User: Which surface of the cell division protein ZapA, from Geothermobacter hydrogeniphilus, does this nanobody cover?

Target: MRSPAVKRATQVTILGQPYTVRSDSTPEQIARVADFVNEQLTAVAQAAPTADTRHITVLTLLNIAGSYLELQAEQGGADQRRLQDLIERIDRAEAR

Starting binder: QVQLVESGGGLVQAGDSLRLSCAASGRPLIFYEMGWFRQAPGKERERVASISWAGSRTDYADSVKGRFTISRDNAKRTLYLQMNTLKPEDTAVYYCAAEDLRGTTYWGQGTQVTVSS

The predicted pose of the binder on its target:
Amino acid sequence: MRSPAVKRATQVTILGQPYTVRSDSTPEQIARVADFVNEQLTAVAQAAPTADTRHITVLTLLNIAGSYLELQAEQGGADQRRLQDLIERIDRAEAR
Amino acid sequence: QVQLVESGGGLVQAGDSLRLSCAASGRPLIFYEMGWFRQAPGKERERVASISWAGSRTDYADSVKGRFTISRDNAKRTLYLQMNTLKPEDTAVYYCAAEDLRGTTYWGQGTQVTVSS
């Protein structure tokens, strides 16, 4: 049985500031994600000590997104072929 | 799934050094906390050292503090364990472990380290 649609609110601290995250993930999982995010932000801040918080945040987001794209590319050979196959099937159906 | 392959084990004399490596195939390591574990015959597997995603936090079993150093090179997708001043008590199969953000742990096959007196 699915729980009610209302997501749970979990408070996390990012760079010393509290945020409320609404999610069906457990508080433990949310805390682990927050811990990961905090370490990434801290590492970028140490590498760019003159950057302000906004700049550090943008660089960290780009870094995580770039790494996610690497992860998808390595998993995604089969996924990429499936997408390409679907596109070709749609193109053929539309030409009919 | 990440696959982990350990190397660098062998037979050495007490007092010697060894460096273990763990290569991760096909996956960026940034999303994994990493660790080294060991299991001696007839004993339970025990944590030796762990390292956080970017390397800012490390932790060591008391029996290896000051002698072993864990490190990671995310660009090379490799985890290391530098083992100095080896003792016969360090004899074990050493395993690389990676834990993803969901909490799932992936293990390597292990590499044997044997330290003779």

Reply: It covers two helical stretches of ZapA. One presents the charged Arg32, Asp35 and Glu39 around Phe36, and the other offers Ser67, Tyr68, Glu70 and Leu71. All structures and binding outcomes here are computed predictions, not measurements. Numbering runs sequentially along each chain and follows no antibody scheme. In each step, the changed residues are the binder's and the residues they touch are the target's. The parent is the best design so far.

User: Ser52 in CDR2 hydrogen-bonds to Glu39. Leu101 in CDR3 rests on Phe36 and makes backbone hydrogen bonds to Gln29 and Arg32. Weaker or stronger: the binder with asparagine in place of Ser52 and phenylalanine in place of Leu101?

Reply: Much weaker, by prediction, so the parent stays. No reliable pose emerges. Both replacements are larger and might crowd the helix, but neither can be blamed alone.

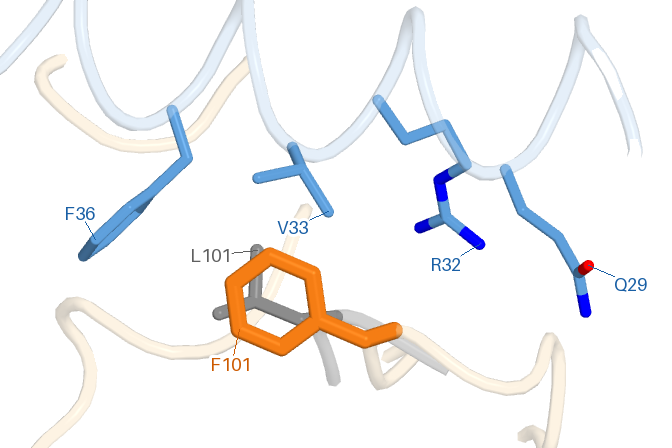
Phenylalanine (orange) in place of Leu101 (gray), with target Gln29, Arg32, Val33 and Phe36 in blue. Each close-up shows one of several predicted models, with close polar atoms joined by dashes; only those that persist from model to model count as bonds in the text.

User: Ala54 lies against Glu39 and bonds to it through the backbone. Does glycine in place of Ala54, again with phenylalanine in place of Leu101, enhance binding?

Reply: No, it reduces predicted binding, and the pose is uncertain. The phenylalanine is common to both losses, which makes it a suspect without isolating it.

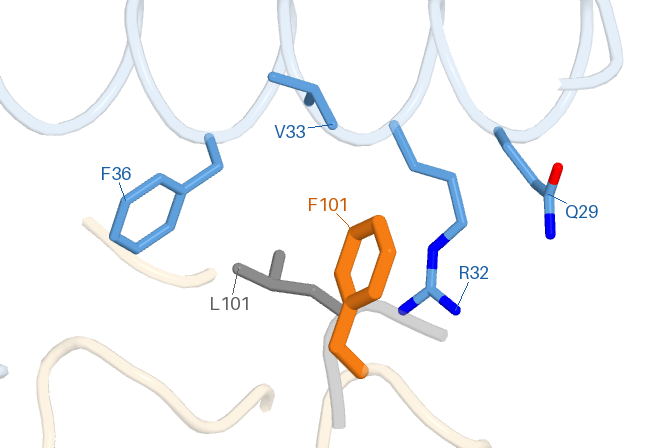
Phenylalanine in place of Leu101, near target Gln29, Arg32 and Phe36.

User: Ser56 touches and hydrogen-bonds to Glu39, while Glu99 forms a salt bridge with Arg32. Might threonine in place of Ser56 and arginine in place of Glu99 be expected to give poorer binding?

Reply: No, the prediction is better binding, and this becomes the parent. Thr56 keeps the bonds to Glu39 and also reaches Ala43. Binder Arg57 gains a salt bridge to Glu39, and binder Trp53 trades packing on Asp35 for a hydrogen bond. These gains may outweigh having Arg99 beside the like-charged Arg32.

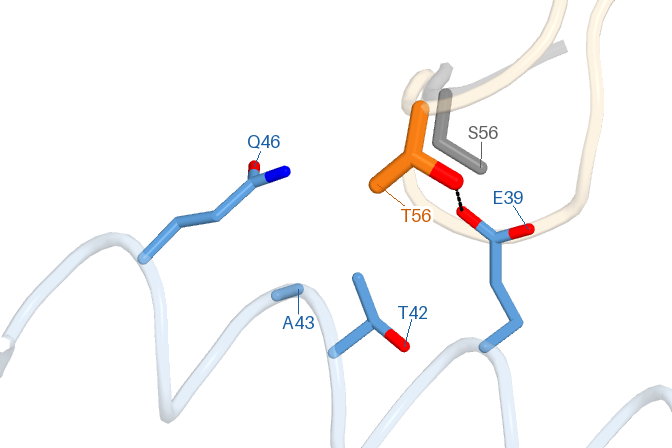
Threonine in place of Ser56, with target Glu39, Thr42, Ala43 and Gln46.

User: In CDR1, Pro28 sits against Glu70 and Leu71, and Phe31 against Phe36, Ser67 and Tyr68. Is it true that alanine in place of Pro28 and lysine in place of Phe31 would leave binding unaffected?

Reply: No, predicted binding drops sharply, with no trustworthy pose. A charged lysine probably suits that aromatic patch poorly, and losing proline may also loosen the loop.

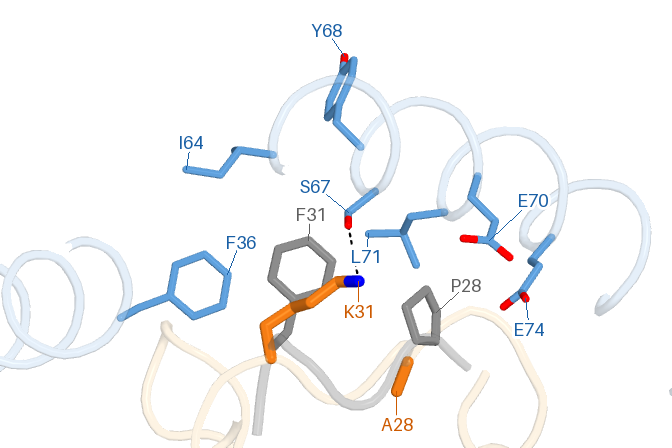
Alanine in place of Pro28 and lysine in place of Phe31, with target Phe36, Tyr68, Glu70 and Leu71.

User: Ala54 still touches Glu39, and Arg99 lies along Arg32. Tell me what glycine in place of Ala54 and alanine in place of Arg99 do to affinity.

Reply: They lower it in the model. Both positions make backbone hydrogen bonds but lose their packing, and binder Thr56 loses its Ala43 contact and its backbone bond to Glu39. Removing the charge repulsion apparently does not make up for a looser fit.

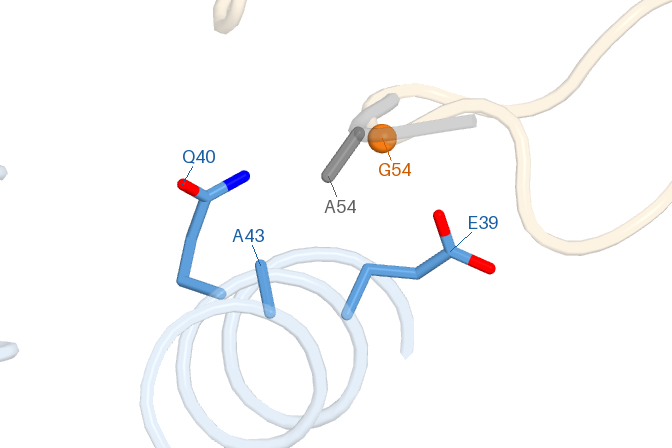
Glycine in place of Ala54, with target Glu39, Gln40 and Ala43.

User: Leu101 contacts Gln29, Arg32 and Phe36, while Gly103 only grazes Arg32. With phenylalanine in place of Leu101 and isoleucine in place of Gly103, does the variant bind more tightly than the parent?

Reply: No, less tightly, as modelled. Phe101 still meets Phe36 but loses the backbone bond to Gln29. Ile103 settles against Arg32 while binder Arg99 stops packing there, so the added bulk may merely displace an existing contact.

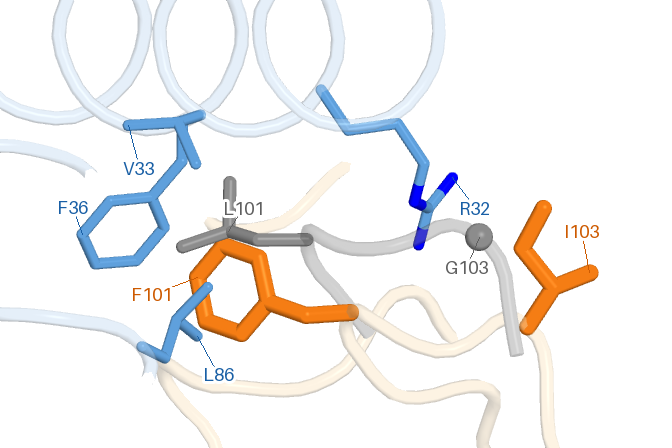
Phenylalanine in place of Leu101 and isoleucine in place of Gly103, with target Arg32, Val33 and Phe36.

User: Arg27 leans on Leu71, and Glu33 forms a salt bridge with Arg32 while sitting near Asp35. Weaker or stronger: asparagine in place of Arg27 with tryptophan in place of Glu33?

Reply: Far weaker, the prediction says, and the binder cannot be placed with confidence. Exchanging a salt bridge for a bulky ring is a plausible cause, though Asn27 may contribute.

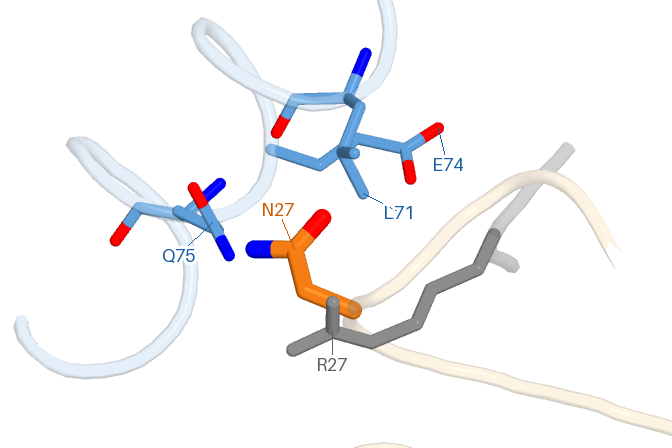
Asparagine in place of Arg27, overlaid on the parent's pose, with target Leu71, Glu74 and Gln75.

User: Phe31 nestles among Phe36, Ser67 and Tyr68, and Asp100 has a backbone bond to Arg32. Does leucine in place of Phe31, with arginine in place of Asp100, enhance binding?

Reply: No, it greatly reduces computed binding and leaves no dependable pose. Leucine may fill the aromatic patch less well, and Arg100 would put more positive charge near Arg32.

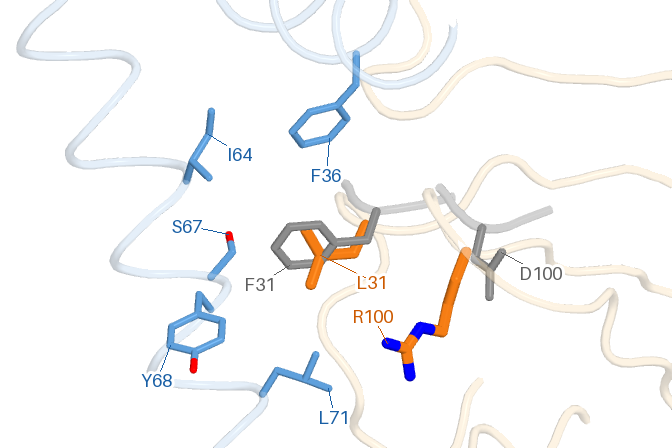
Leucine in place of Phe31 and arginine in place of Asp100, with target Phe36, Ser67 and Tyr68.

User: Ser52 bonds to Glu39, and Leu101 lies on Phe36. Might arginine in place of Ser52 and tryptophan in place of Leu101 be expected to weaken binding?

Reply: Yes, far poorer binding is expected. The contacts are unresolved, but although arginine could complement Glu39 in charge, one or both side chains may be too large.

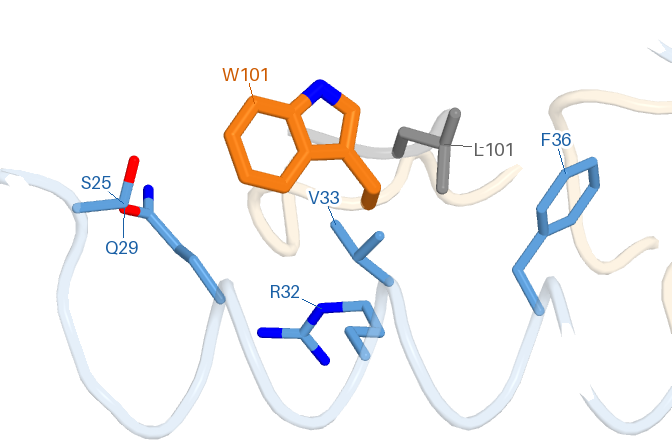
Tryptophan in place of Leu101, with target Gln29, Arg32, Val33 and Phe36.

User: Next to Ser52 and its Glu39 bond, Trp53 covers Arg32, Phe36 and Glu39 and hydrogen-bonds to Asp35. Would arginine in place of Ser52 and valine in place of Trp53 leave binding unaffected?

Reply: No, modelled binding falls steeply, without a credible pose. Valine can offer neither tryptophan's broad face nor its side-chain hydrogen bond, and Arg52 may again be crowded.

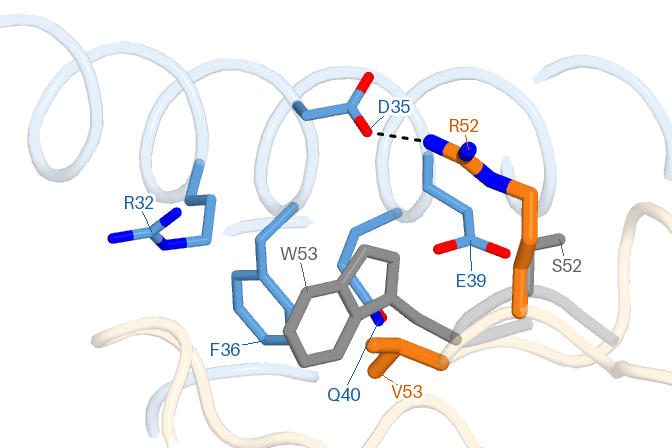
Arginine in place of Ser52 and valine in place of Trp53, with target Arg32, Asp35, Phe36 and Glu39.

User: Thr56 bonds to Glu39 and touches Ala43, while Gly103 hardly meets Arg32. Tell me what tyrosine in place of Thr56 and aspartate in place of Gly103 do to affinity.

Reply: They leave predicted affinity about unchanged, so the parent stays. Tyr56 extends to Thr42 and hydrogen-bonds to Gln46 but gives up the bonds to Glu39, which looks like an even trade. Asp103 remains at the fringe.

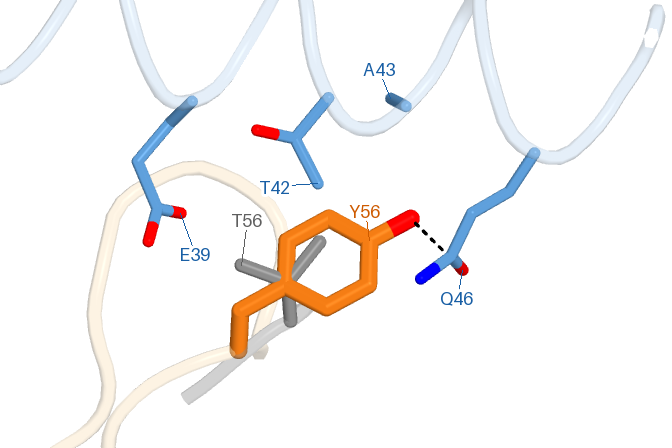
Tyrosine in place of Thr56, with target Glu39, Thr42, Ala43 and Gln46.

User: Thr56 contacts Glu39 and Ala43, and Arg57 forms salt bridges with Asp35 and Glu39. With serine in place of Thr56 and isoleucine in place of Arg57, does the variant bind more tightly than the parent?

Reply: No, it is predicted to bind less tightly. Ile57 makes neither salt bridge, Ser56 no longer reaches Ala43, and binder Trp53 loses its hydrogen bond to Asp35. This acidic patch probably prefers a positive partner.

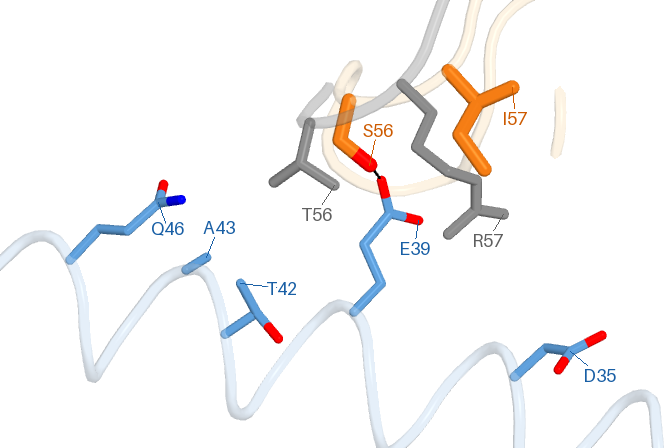
Serine in place of Thr56 and isoleucine in place of Arg57, with target Asp35, Glu39 and Ala43.

User: Starting from those same parent contacts, weaker or stronger: tyrosine in place of Thr56 with lysine in place of Arg57?

Reply: Neither, by prediction, and the parent is kept. Lys57 pairs only with Asp35, while Tyr56 hydrogen-bonds to Gln46 and the backbone of Ala43. Retaining the positive charge may explain why this pair is tolerated.

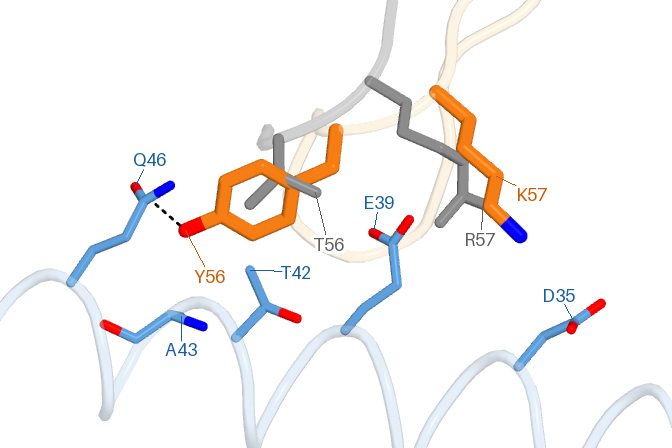
Tyrosine in place of Thr56 and lysine in place of Arg57, with target Asp35, Glu39, Ala43 and Gln46.

User: Glu33 pairs with Arg32, and Trp53 spans the helix from Arg32 to Glu39. Does phenylalanine in place of Glu33, with asparagine in place of Trp53, enhance binding?

Reply: No, it reduces predicted binding severely. There is no convincing pose to inspect, but losing a salt bridge and a large packing surface together is a likely reason.

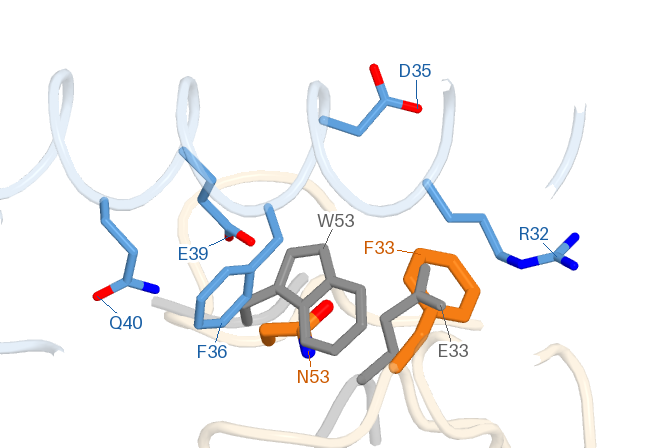
Phenylalanine in place of Glu33 and asparagine in place of Trp53, with target Arg32, Asp35, Phe36 and Glu39.

User: Arg27 rests on Leu71, and Thr56 engages Glu39 and Ala43. Might serine in place of Arg27 and histidine in place of Thr56 be expected to give poorer binding?

Reply: No, far better binding is expected, and this becomes the parent. His56 hydrogen-bonds to both Glu39 and Gln46, where threonine and tyrosine each manage only one of those partners, and it lies against Thr42 and Ala43. Ser27 and its neighbour Gly26 make backbone bonds to Glu74. Either site, or both, could account for the gain.

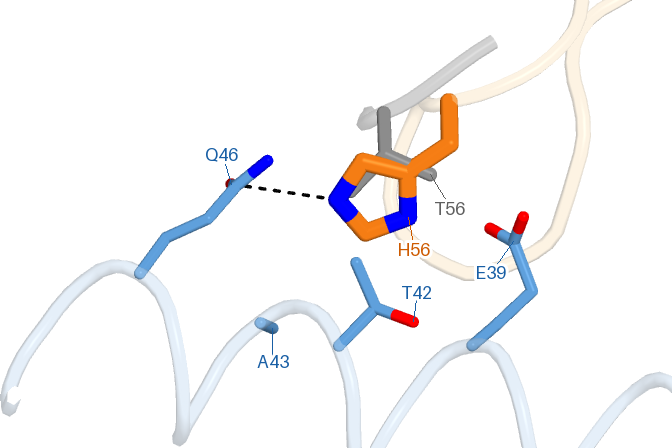
Histidine in place of Thr56, with target Glu39, Thr42, Ala43 and Gln46.

User: In this parent, Ser52 bonds to Glu39, and Leu101 touches Val33 and Phe36 with backbone bonds to Gln29 and Arg32. Is it true that alanine in place of Ser52 and valine in place of Leu101 would leave binding unaffected?

Reply: No, computed binding drops. Ala52 touches Glu39 without a hydrogen bond, and Val101 keeps Arg32 and Val33 but loses Gln29 and Phe36. The missing hydroxyl and the shorter reach may both matter.

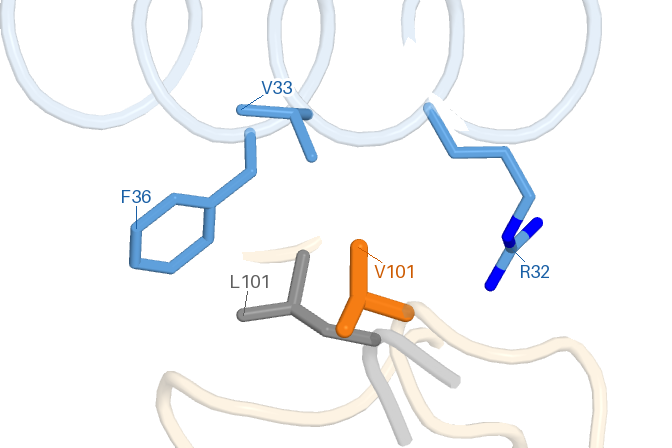
Valine in place of Leu101, with target Arg32, Val33 and Phe36.

User: Ile30 sits against Gln40 and Ser67, and Gly55 makes a backbone bond to Glu39. Tell me what serine in place of Ile30 and aspartate in place of Gly55 do to affinity.

Reply: They lower predicted affinity greatly. Ser30 hydrogen-bonds to Ser67 but loses isoleucine's packing. Asp55 scarcely meets Glu39, and binder His56 loses its bond there too, perhaps because the two acids repel.

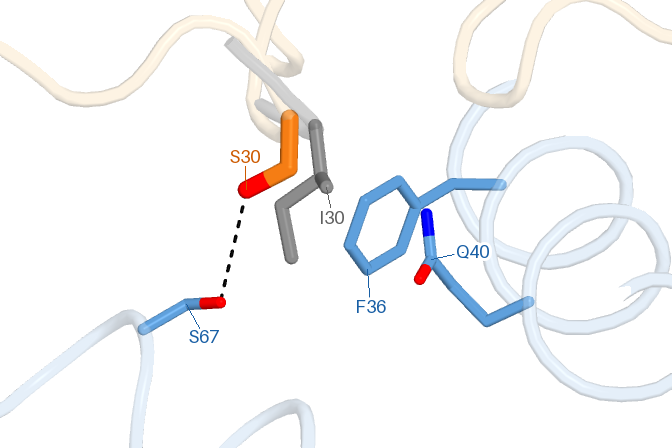
Serine in place of Ile30, with target Phe36, Gln40 and Ser67.

User: Which design comes out best, and what does this target want?

Reply: The best has serine in place of Arg27, histidine in place of Ser56 and arginine in place of Glu99. It is predicted to bind far better than the start.

Final binder: QVQLVESGGGLVQAGDSLRLSCAASGSPLIFYEMGWFRQAPGKERERVASISWAGHRTDYADSVKGRFTISRDNAKRTLYLQMNTLKPEDTAVYYCAARDLRGTTYWGQGTQVTVSS

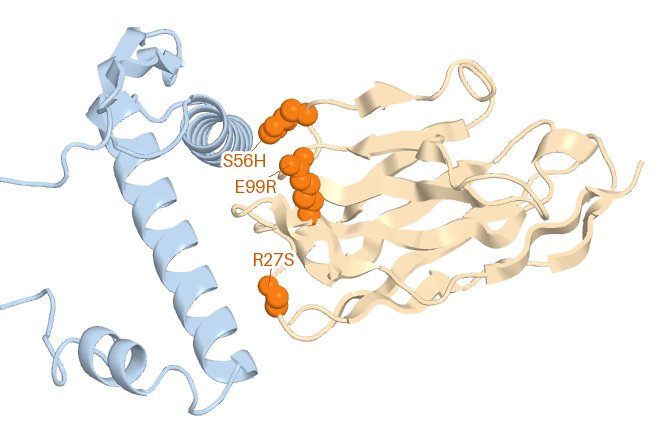
The whole final complex, with the target pale blue, the binder pale orange and the side chains that differ from the start as orange spheres.

Because the changes come in pairs, preferences at single positions are inferences. The predictions favor a CDR2 that surrounds target Glu39 with hydrogen bonds, from a small Ser52, the backbone at Ala54 and Gly55, and a His56 that also reaches target Gln46. They favor a broad aromatic at binder position 53 and a positive charge at 57, facing target Asp35.

Elsewhere, they favor binder Ile30 and Phe31 for nonpolar packing across both helical stretches, and binder Pro28 against target Leu71, with the backbone at 26 and 27 bonding to target Glu74. Binder Glu33 supplies an acid for target Arg32, and a medium-sized leucine at 101 fits against target Val33 and Phe36.

The modelled losses argue against extra bulk at binder positions 52 and 101, trimming 30, 54 or 101, removing the rings at 31 and 53, dropping the charges at 33 and 57, and placing an acid at 55 beside target Glu39.